Engineer: The target is a bacterial ParE-like toxin domain-containing protein.

Target sequence: MNHFTISEFWFHYQQLPKDIRNLADKNFELLRSNPCHPSVRLKKVGNFWSARIGLLYRALAKERAEGLVWFWIGSHHHYDEIIESKE

Starting minibinder: NNPGSPTDEQVRGLLREVANASDDEAVRVILRFLRRTGADIYPTAEKAFAILRERGGEEAAELFLKMNAALVRAEDILEELAQ

This is the structural model for those sequences.
């Protein structure tokens, strides 16, 4: 499974605290090398795919024929709002 | 409102215990902490990360990664037990 990140993702990424950016980098390395790693918790949620970035953060992707396109990263509170607003 | 929020002193103690534990023991340290204090894992994590972010530096950054890894494993265990 291929993973792509787009400019929208990096816009949100740049707003994160440095420690969370470092954690996100490590988790995406895990995602690419071991997508079944329990810490990542890659799963489909509604029309999105979700990955866990530590306990307090999440990332979201859209599924495409070529793989997953990651467009968002943020706090679990903001994630809950996005998931609820999308259905 | 933060029901089940631990105190700063309780969380500083937790951070010391996790820093001194192996990766596997850190999970047990966190679970024991939550049971002993009655704290919820999310408010505990929020306070721990705020403390580490305030400290800064390489040691805090390393402990942040260790604490995060142990917390996600602890949450997985708690979710499994709630089934």
């Amino acid at each position: 499974m291929n993973h792509f990140t787009i400019s929208e993702f990096w816009f949100h990424y740049q707003q994160l605290p440095k420690d969370i950016r470092n954690l996100a980098d490590k988790n995406f390395e895990l995602l690419r090398s071991n997508p079944c790693h329990p810490s990542v918790r890659l799963k489909k949620v509604g029309n999105f795919w979700s990955a866990r970035i530590g306990l307090l953060y999440r990332a979201l992707a859209k599924e495409r024929a070529e793989g997953l396109v990651w467009f968002w990263i943020g706090s679990h509170h903001h994630y809950d709002e996005i998931i609820e607003s999308k259905e | 409102n933060n029901p089940g929020s631990p105190t700063d002193e309780q969380v500083r103690g937790l951070l010391r215990e996790v820093a001194n534990a192996s990766d596997d023991e850190a999970v047990r340290v966190i679970l024991r902490f939550l049971r002993r204090t009655g704290a919820d894992i999310y408010p505990t994590a929020e306070k721990a990360f705020a403390i580490l972010r305030e400290r800064g530096g390489e040691e805090a950054a390393e402990l942040f990664l260790k604490m995060n890894a142990a917390l996600v494993r602890a949450e997985d265990i708690l979710e499994e037990l709630a089934q």

Analyst: All the structures and effects we discuss are computed predictions, judged at the binding interface, and none is measured.

Engineer: The first design carries Y42F. In the binder's third helix, Y42 rests against the target's L55, L56 and H76 and hydrogen bonds to its R58. What happens without the hydroxyl?

Analyst: Predicted binding is about the same. F42 loses the hydrogen bond but keeps the packing, which suggests that the ring matters more than the hydroxyl. The starting sequence remains our template, the best design so far.

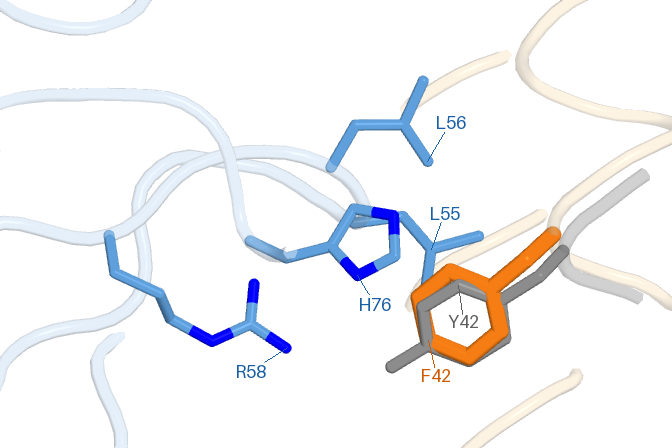
Binder mutation Y42F, with the old side chain in gray, the new one in orange, and target residues L55, L56, R58 and H76 in blue. Dashes in these pictures mark polar contacts in a single prediction; the discussion ignores those that don't recur across predictions.

Engineer: What about F64L with E79K, both in helix 4? F64 sits against the target's D19, I20 and L23, while E79 forms a salt bridge with its R41.

Analyst: Predicted binding is much weaker, and the binder cannot be placed reliably on the target. Leucine may fill the ring's space poorly, and lysine may repel the target's R41, but this pair cannot separate those effects.

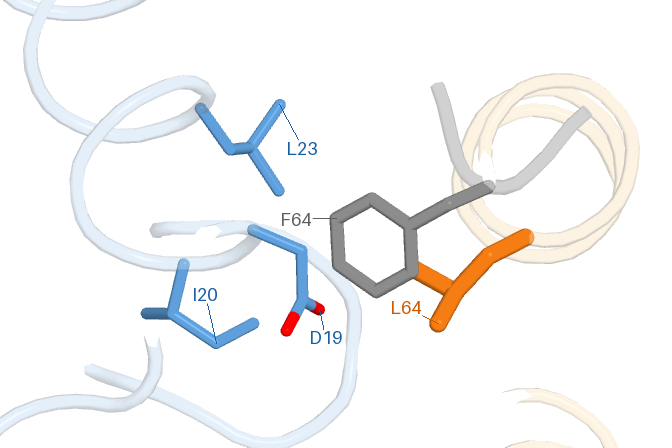
Binder mutation F64L beside target residues D19, I20 and L23.

Engineer: P43K and K47R change two helix 3 residues that have no consistent contact with the target. How does that design fare?

Analyst: It has stronger predicted binding and becomes the template. Neither new side chain settles against the target. Elsewhere, binder E75 gains a salt bridge to target R58, while binder Y42 and E46 lose their hydrogen bonds to target R58 and H77. Replacing proline might alter the helix favorably, though neither mutation can be credited alone.

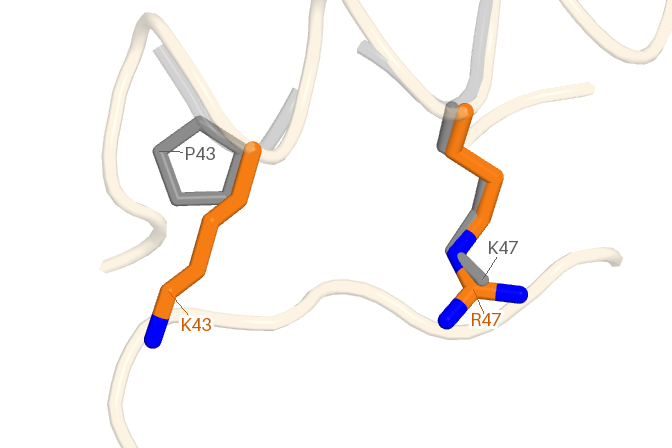
Binder mutations P43K and K47R, with no target residue near enough to draw.

Engineer: Next is R53H with E79T. R53, in helix 3, touches the target's P17 and D19 and forms a salt bridge with that aspartate. E79 pairs with the target's R41.

Analyst: Together they make predicted binding far weaker, leaving no trustworthy arrangement of the complex. Removing charge pairs at both ends of the interface is a plausible cause, with each mutation's share unknown.

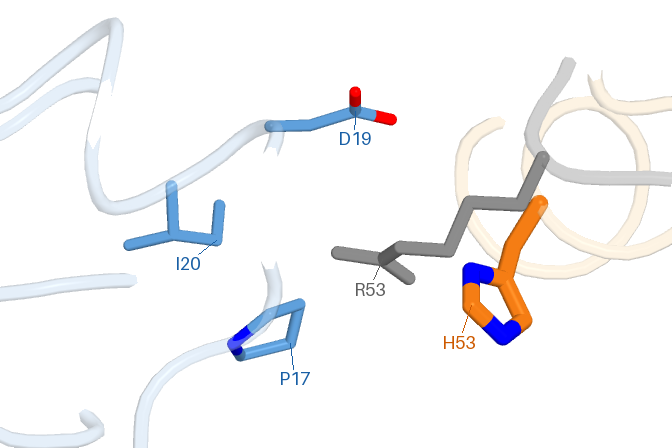
Binder mutation R53H near target residues P17, D19 and I20.

Engineer: And S5T? S5 lies in a loop near the binder's N-terminus and has no regular partner on the target.

Analyst: Predicted binding is essentially unchanged, so the template keeps serine. T5 finds no partner either. Binder N68 picks up a contact with target G54, to no evident benefit.

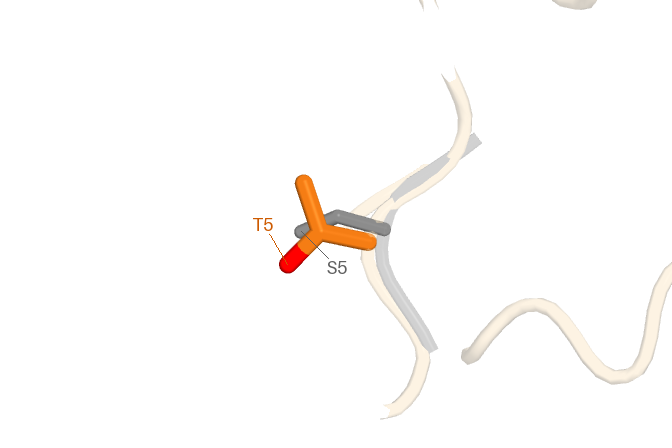
Binder mutation S5T, with no target residue close enough to show.

Engineer: L65, in helix 4, leans on the target's K26. What does L65T do?

Analyst: It weakens predicted binding. T65 makes no lasting contact, and binder N68 loses touch with target L23, although binder E46 regains its hydrogen bond to target H77. Threonine is probably too short to cover the hydrocarbon part of the lysine as leucine does, and it is also less suited to a helix.

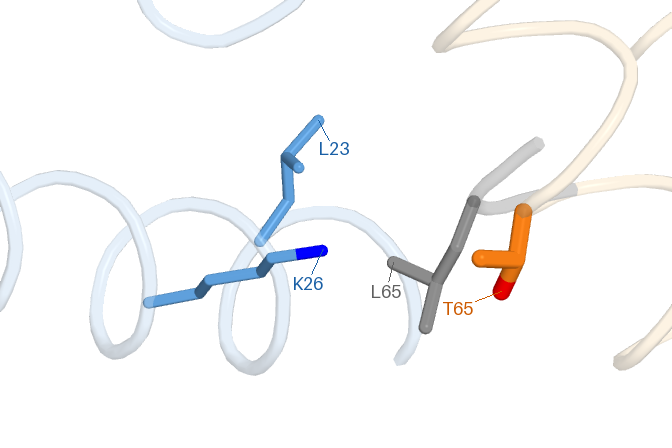
Binder mutation L65T alongside target residues L23 and K26.

Engineer: How about I41V with F49V? In helix 3, I41 contacts the target's L55, and F49 its L56.

Analyst: Predicted binding is weaker. V41 still reaches target L55, but V49 only grazes target D19 and L56. Binder L65 gains contact with target L23, yet binder Y42 and V72 part from target L56 and R52 respectively, and binder N68 loses its hydrogen bond to the target's L55 backbone. Less hydrophobic bulk may loosen the fit around the two leucines, though neither mutation is isolated.

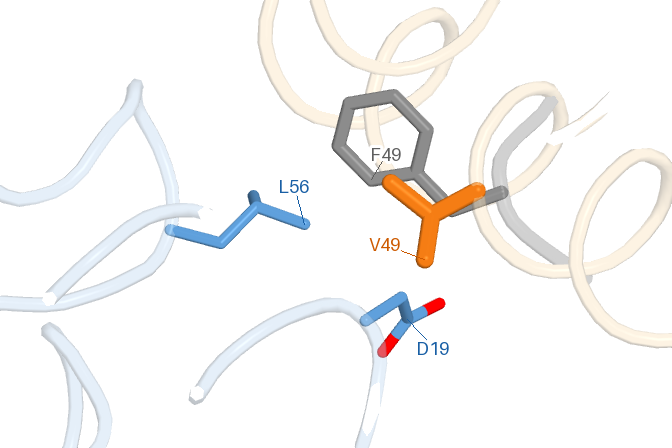
Binder mutation F49V with target residues D19 and L56.

Engineer: Take R53Q alone, replacing the arginine that lies against the target's P17 and pairs with its D19.

Analyst: The result is weaker predicted binding. Q53 holds on to neither residue. Binder Y42, F64 and L65 also lose contact with target L56, L23 and K26 respectively, though the bond from binder E46 to target H77 returns. Glutamine likely lacks the combination of reach and charge that arginine offers.

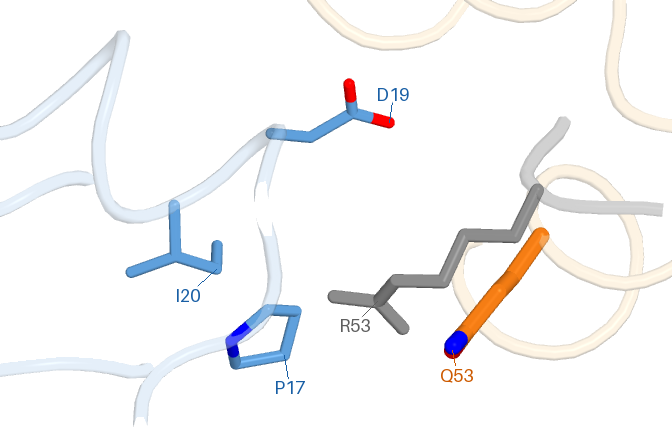
Binder mutation R53Q and target residues P17, D19 and I20.

Engineer: L71A shortens a helix 4 side chain that touches the target's L55. What follows?

Analyst: Predicted binding is stronger, and L71A joins P43K and K47R in the template. A71 still touches target L55, so the contacts do not explain the gain. Alanine favors helices and might ease crowding, but that is conjecture.

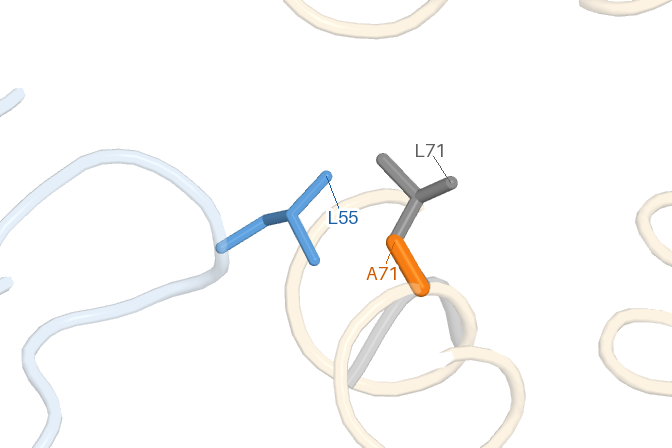
Binder mutation L71A next to target residue L55.

Engineer: In this template, R53 still meets the target's P17 and bridges to its D19. What about R53V?

Analyst: Predicted binding becomes much weaker, with no dependable placement of the binder. A short, uncharged valine cannot form the salt bridge, and its branching near the backbone may also strain helix 3.

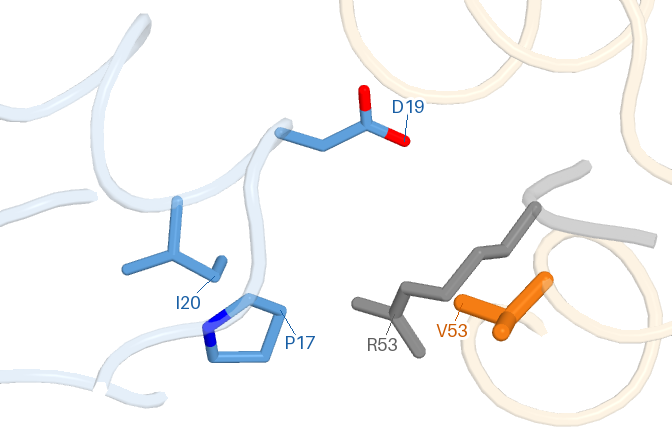
Binder mutation R53V beside target residues P17, D19 and I20.

Engineer: N68, in helix 4, touches the target's L23 and hydrogen bonds to the backbone of its L55. How does N68V do?

Analyst: It gives far weaker predicted binding, and the bound arrangement is too uncertain to read contacts from. Valine's side chain cannot hydrogen bond, so it probably leaves a polar backbone group on the target without a partner.

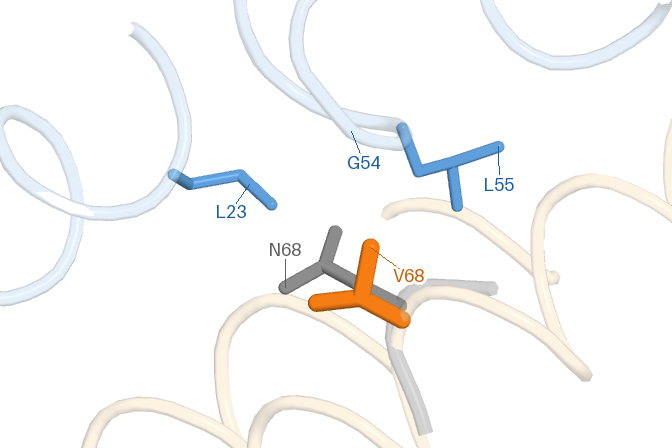
Binder mutation N68V with target residues L23, G54 and L55.

Engineer: One helical turn along, V72 nestles against the target's S39, R52, G54 and L55. What comes of V72D?

Analyst: Predicted binding is much weaker. D72 forms a salt bridge with target R52 but gives up valine's packing. Binder I41, Y42 and N68 also lose contact with target L55, L56 and L23 respectively. The new charge pair apparently cannot make up for a snug nonpolar fit.

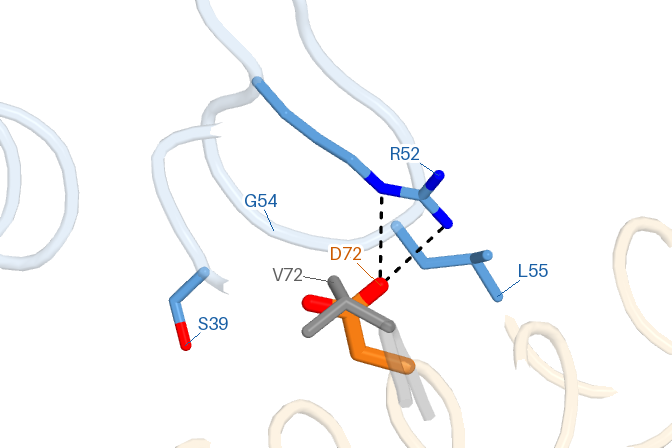
Binder mutation V72D among target residues S39, R52, G54 and L55.

Engineer: Now N68D, changing the asparagine that contacts the target's L23 and bonds to its L55 backbone.

Analyst: This strengthens predicted binding, so the template takes on D68. It keeps the backbone hydrogen bond and lies against target G54 instead of L23. Binder I41 and A71 lose contact with target L55, as does binder V72 with target R52. Aspartate is close to asparagine in size, and its charge may make it a better hydrogen bond acceptor here.

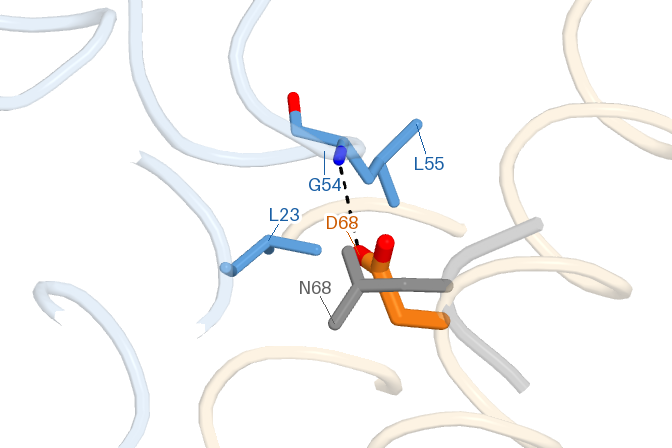
Binder mutation N68D with target residues L23, G54 and L55.

Engineer: What if S5T comes with E75D? Loop residue S5 has no stable target contact, and E75, in helix 4, rests on the target's L55.

Analyst: Predicted binding stays about level, and neither mutation is kept. D75 still touches target L55, and binder Y42 recovers its hydrogen bond to target R58. The shorter acid seems adequate for this contact.

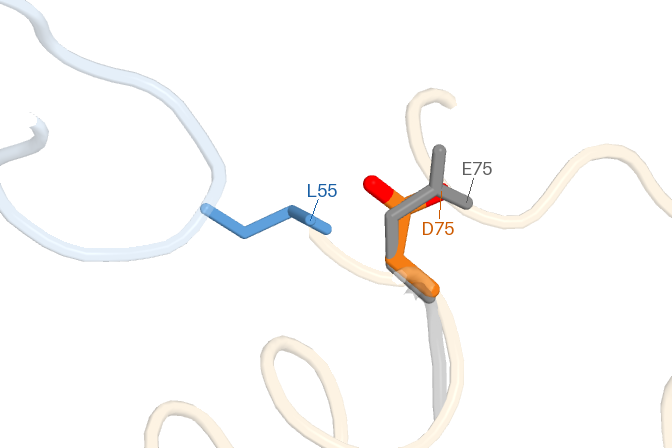
Binder mutation E75D beside target residue L55.

Engineer: R53K puts lysine where arginine touches the target's P17 and pairs with its D19. What is the outcome?

Analyst: Much weaker predicted binding. K53 makes no persistent contact, and new salt bridges from binder E75 to target R41 and R52 do not compensate. Positive charge alone appears insufficient. The site probably suits arginine's longer reach and flat guanidinium group, which can offer paired hydrogen bonds to a carboxylate.

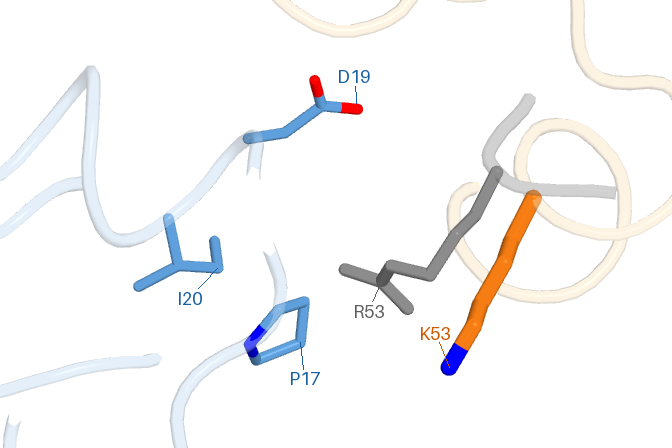
Binder mutation R53K near target residues P17, D19 and I20.

Engineer: In the current template, V72 contacts the target's G54 and L55. How does V72Y compare?

Analyst: Its predicted binding is far weaker. Y72 hydrogen bonds to the backbone of target P38 and S39 and lies against target S39, R52 and G54, while binder E75 gains a salt bridge to target R52. Like aspartate, however, tyrosine loses the contact with target L55. A compact nonpolar residue seems to fit this spot better, despite the added bonds.

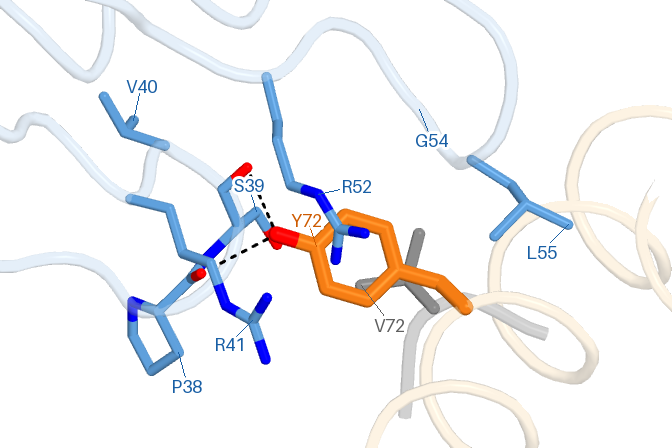
Binder mutation V72Y with target residues P38, S39, V40, R41, R52, G54 and L55.

Engineer: Consider V29T with E75D. V29, in helix 2, does not consistently meet the target, while E75 touches its L55.

Analyst: There is little change in predicted binding, and the template stands. T29 has no regular target partner, and D75 keeps the leucine contact. Binder Y42 gains a hydrogen bond to target R58 as binder E46 loses its bond to target H77. Both mutations appear tolerated.

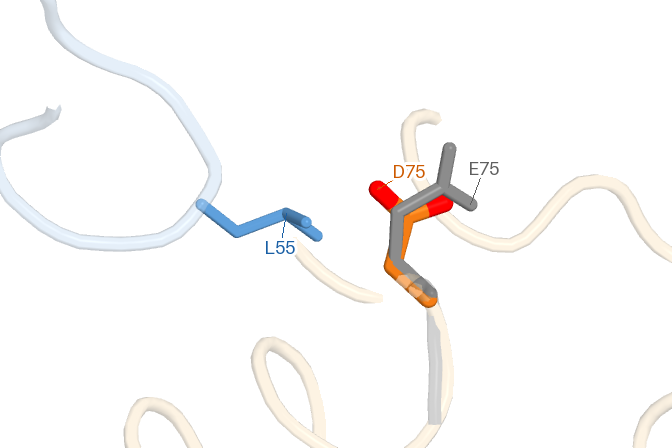
Binder mutation E75D and target residue L55.

Engineer: And D68K with E75R? D68 sits against the target's G54 and bonds to the backbone of its L55, the same leucine that E75 touches.

Analyst: Predicted binding is much weaker, and no reliable bound position emerges. Lysine cannot accept a hydrogen bond as aspartate can, and both charge reversals may be unfavorable near the target's R41, R52 and R58. Either mutation, or both, could be responsible.

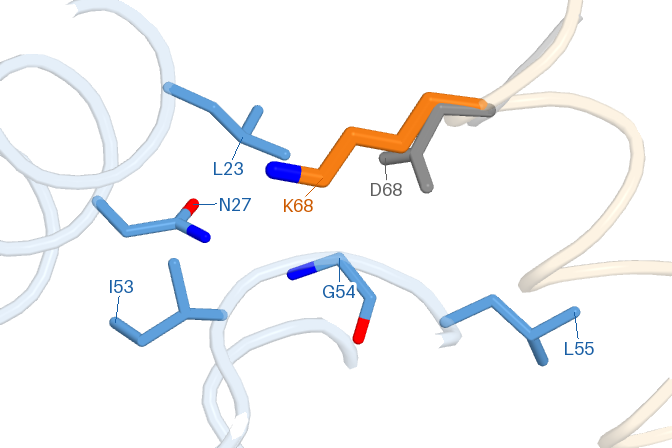
Binder mutation D68K, overlaid on the earlier design's pose, with target residues L23, N27, I53, G54 and L55.

Engineer: What does S5T do alone on this template, where the loop serine still lacks a consistent target contact?

Analyst: Predicted binding hardly moves, so serine stays. T5 does not engage the target either, presumably because this loop lies outside the interface.

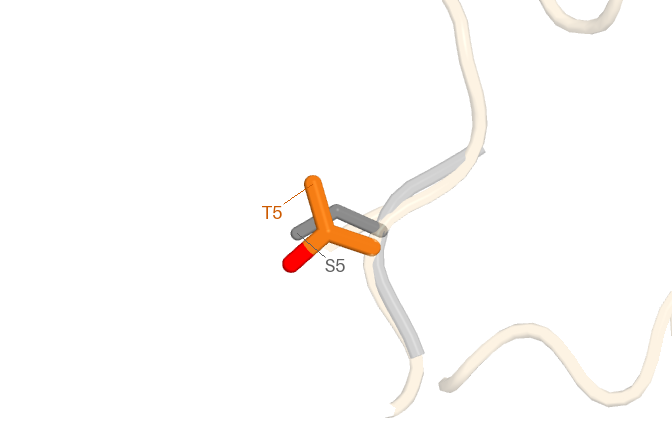
Binder mutation S5T, without any target residue near enough to include.

Engineer: Which design is best overall?

Analyst: The one carrying P43K, K47R, N68D and L71A. Its predicted binding is much stronger than that of the starting design, and its interface is modelled with confidence.

Final sequence: NNPGSPTDEQVRGLLREVANASDDEAVRVILRFLRRTGADIYKTAERAFAILRERGGEEAAELFLKMDAAAVRAEDILEELAQ

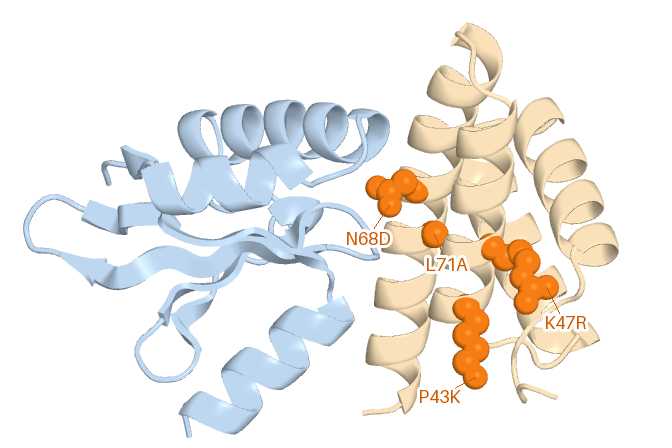
The whole final complex, with the target in pale blue, the binder in pale orange, and side chains that differ from the start as orange spheres.

Engineer: So what does this target want from a binder?

Analyst: The predictions favor two helices that cover the target's G54, L55 and L56 loop. From the binder's helix 3, Y42, A45, E46 and F49 gather around those leucines, and either tyrosine or phenylalanine serves at 42. In helix 4, the preferences are a compact nonpolar valine at 72, alanine over leucine at 71, and a short hydrogen bond acceptor at 68 for the target's L55 backbone, with aspartate ahead of asparagine. Either acid appears to suit 75.

On one side of that patch, the predictions favor arginine at binder position 53 against target P17 and D19, and leucine at 65 against target K26. The best design also keeps F64 against target D19, I20 and L23. On the other side, binder D76 pairs with target R41 and R52, and binder E79 with target R41. Support for binder F49, F64 and E79 comes from paired mutations, as does that for K43 and R47, while the case for A45, E46 and D76 rests on contacts alone.

The predictions argue against replacing binder R53, even with lysine, putting valine at 68 or threonine at 65, and placing aspartate or tyrosine at 72. More tentatively, they disfavor shrinking the binder's interface phenylalanines or turning its helix 4 acids positive. They favor preserving the close fit around the target's loop over adding a salt bridge or hydrogen bond at its expense.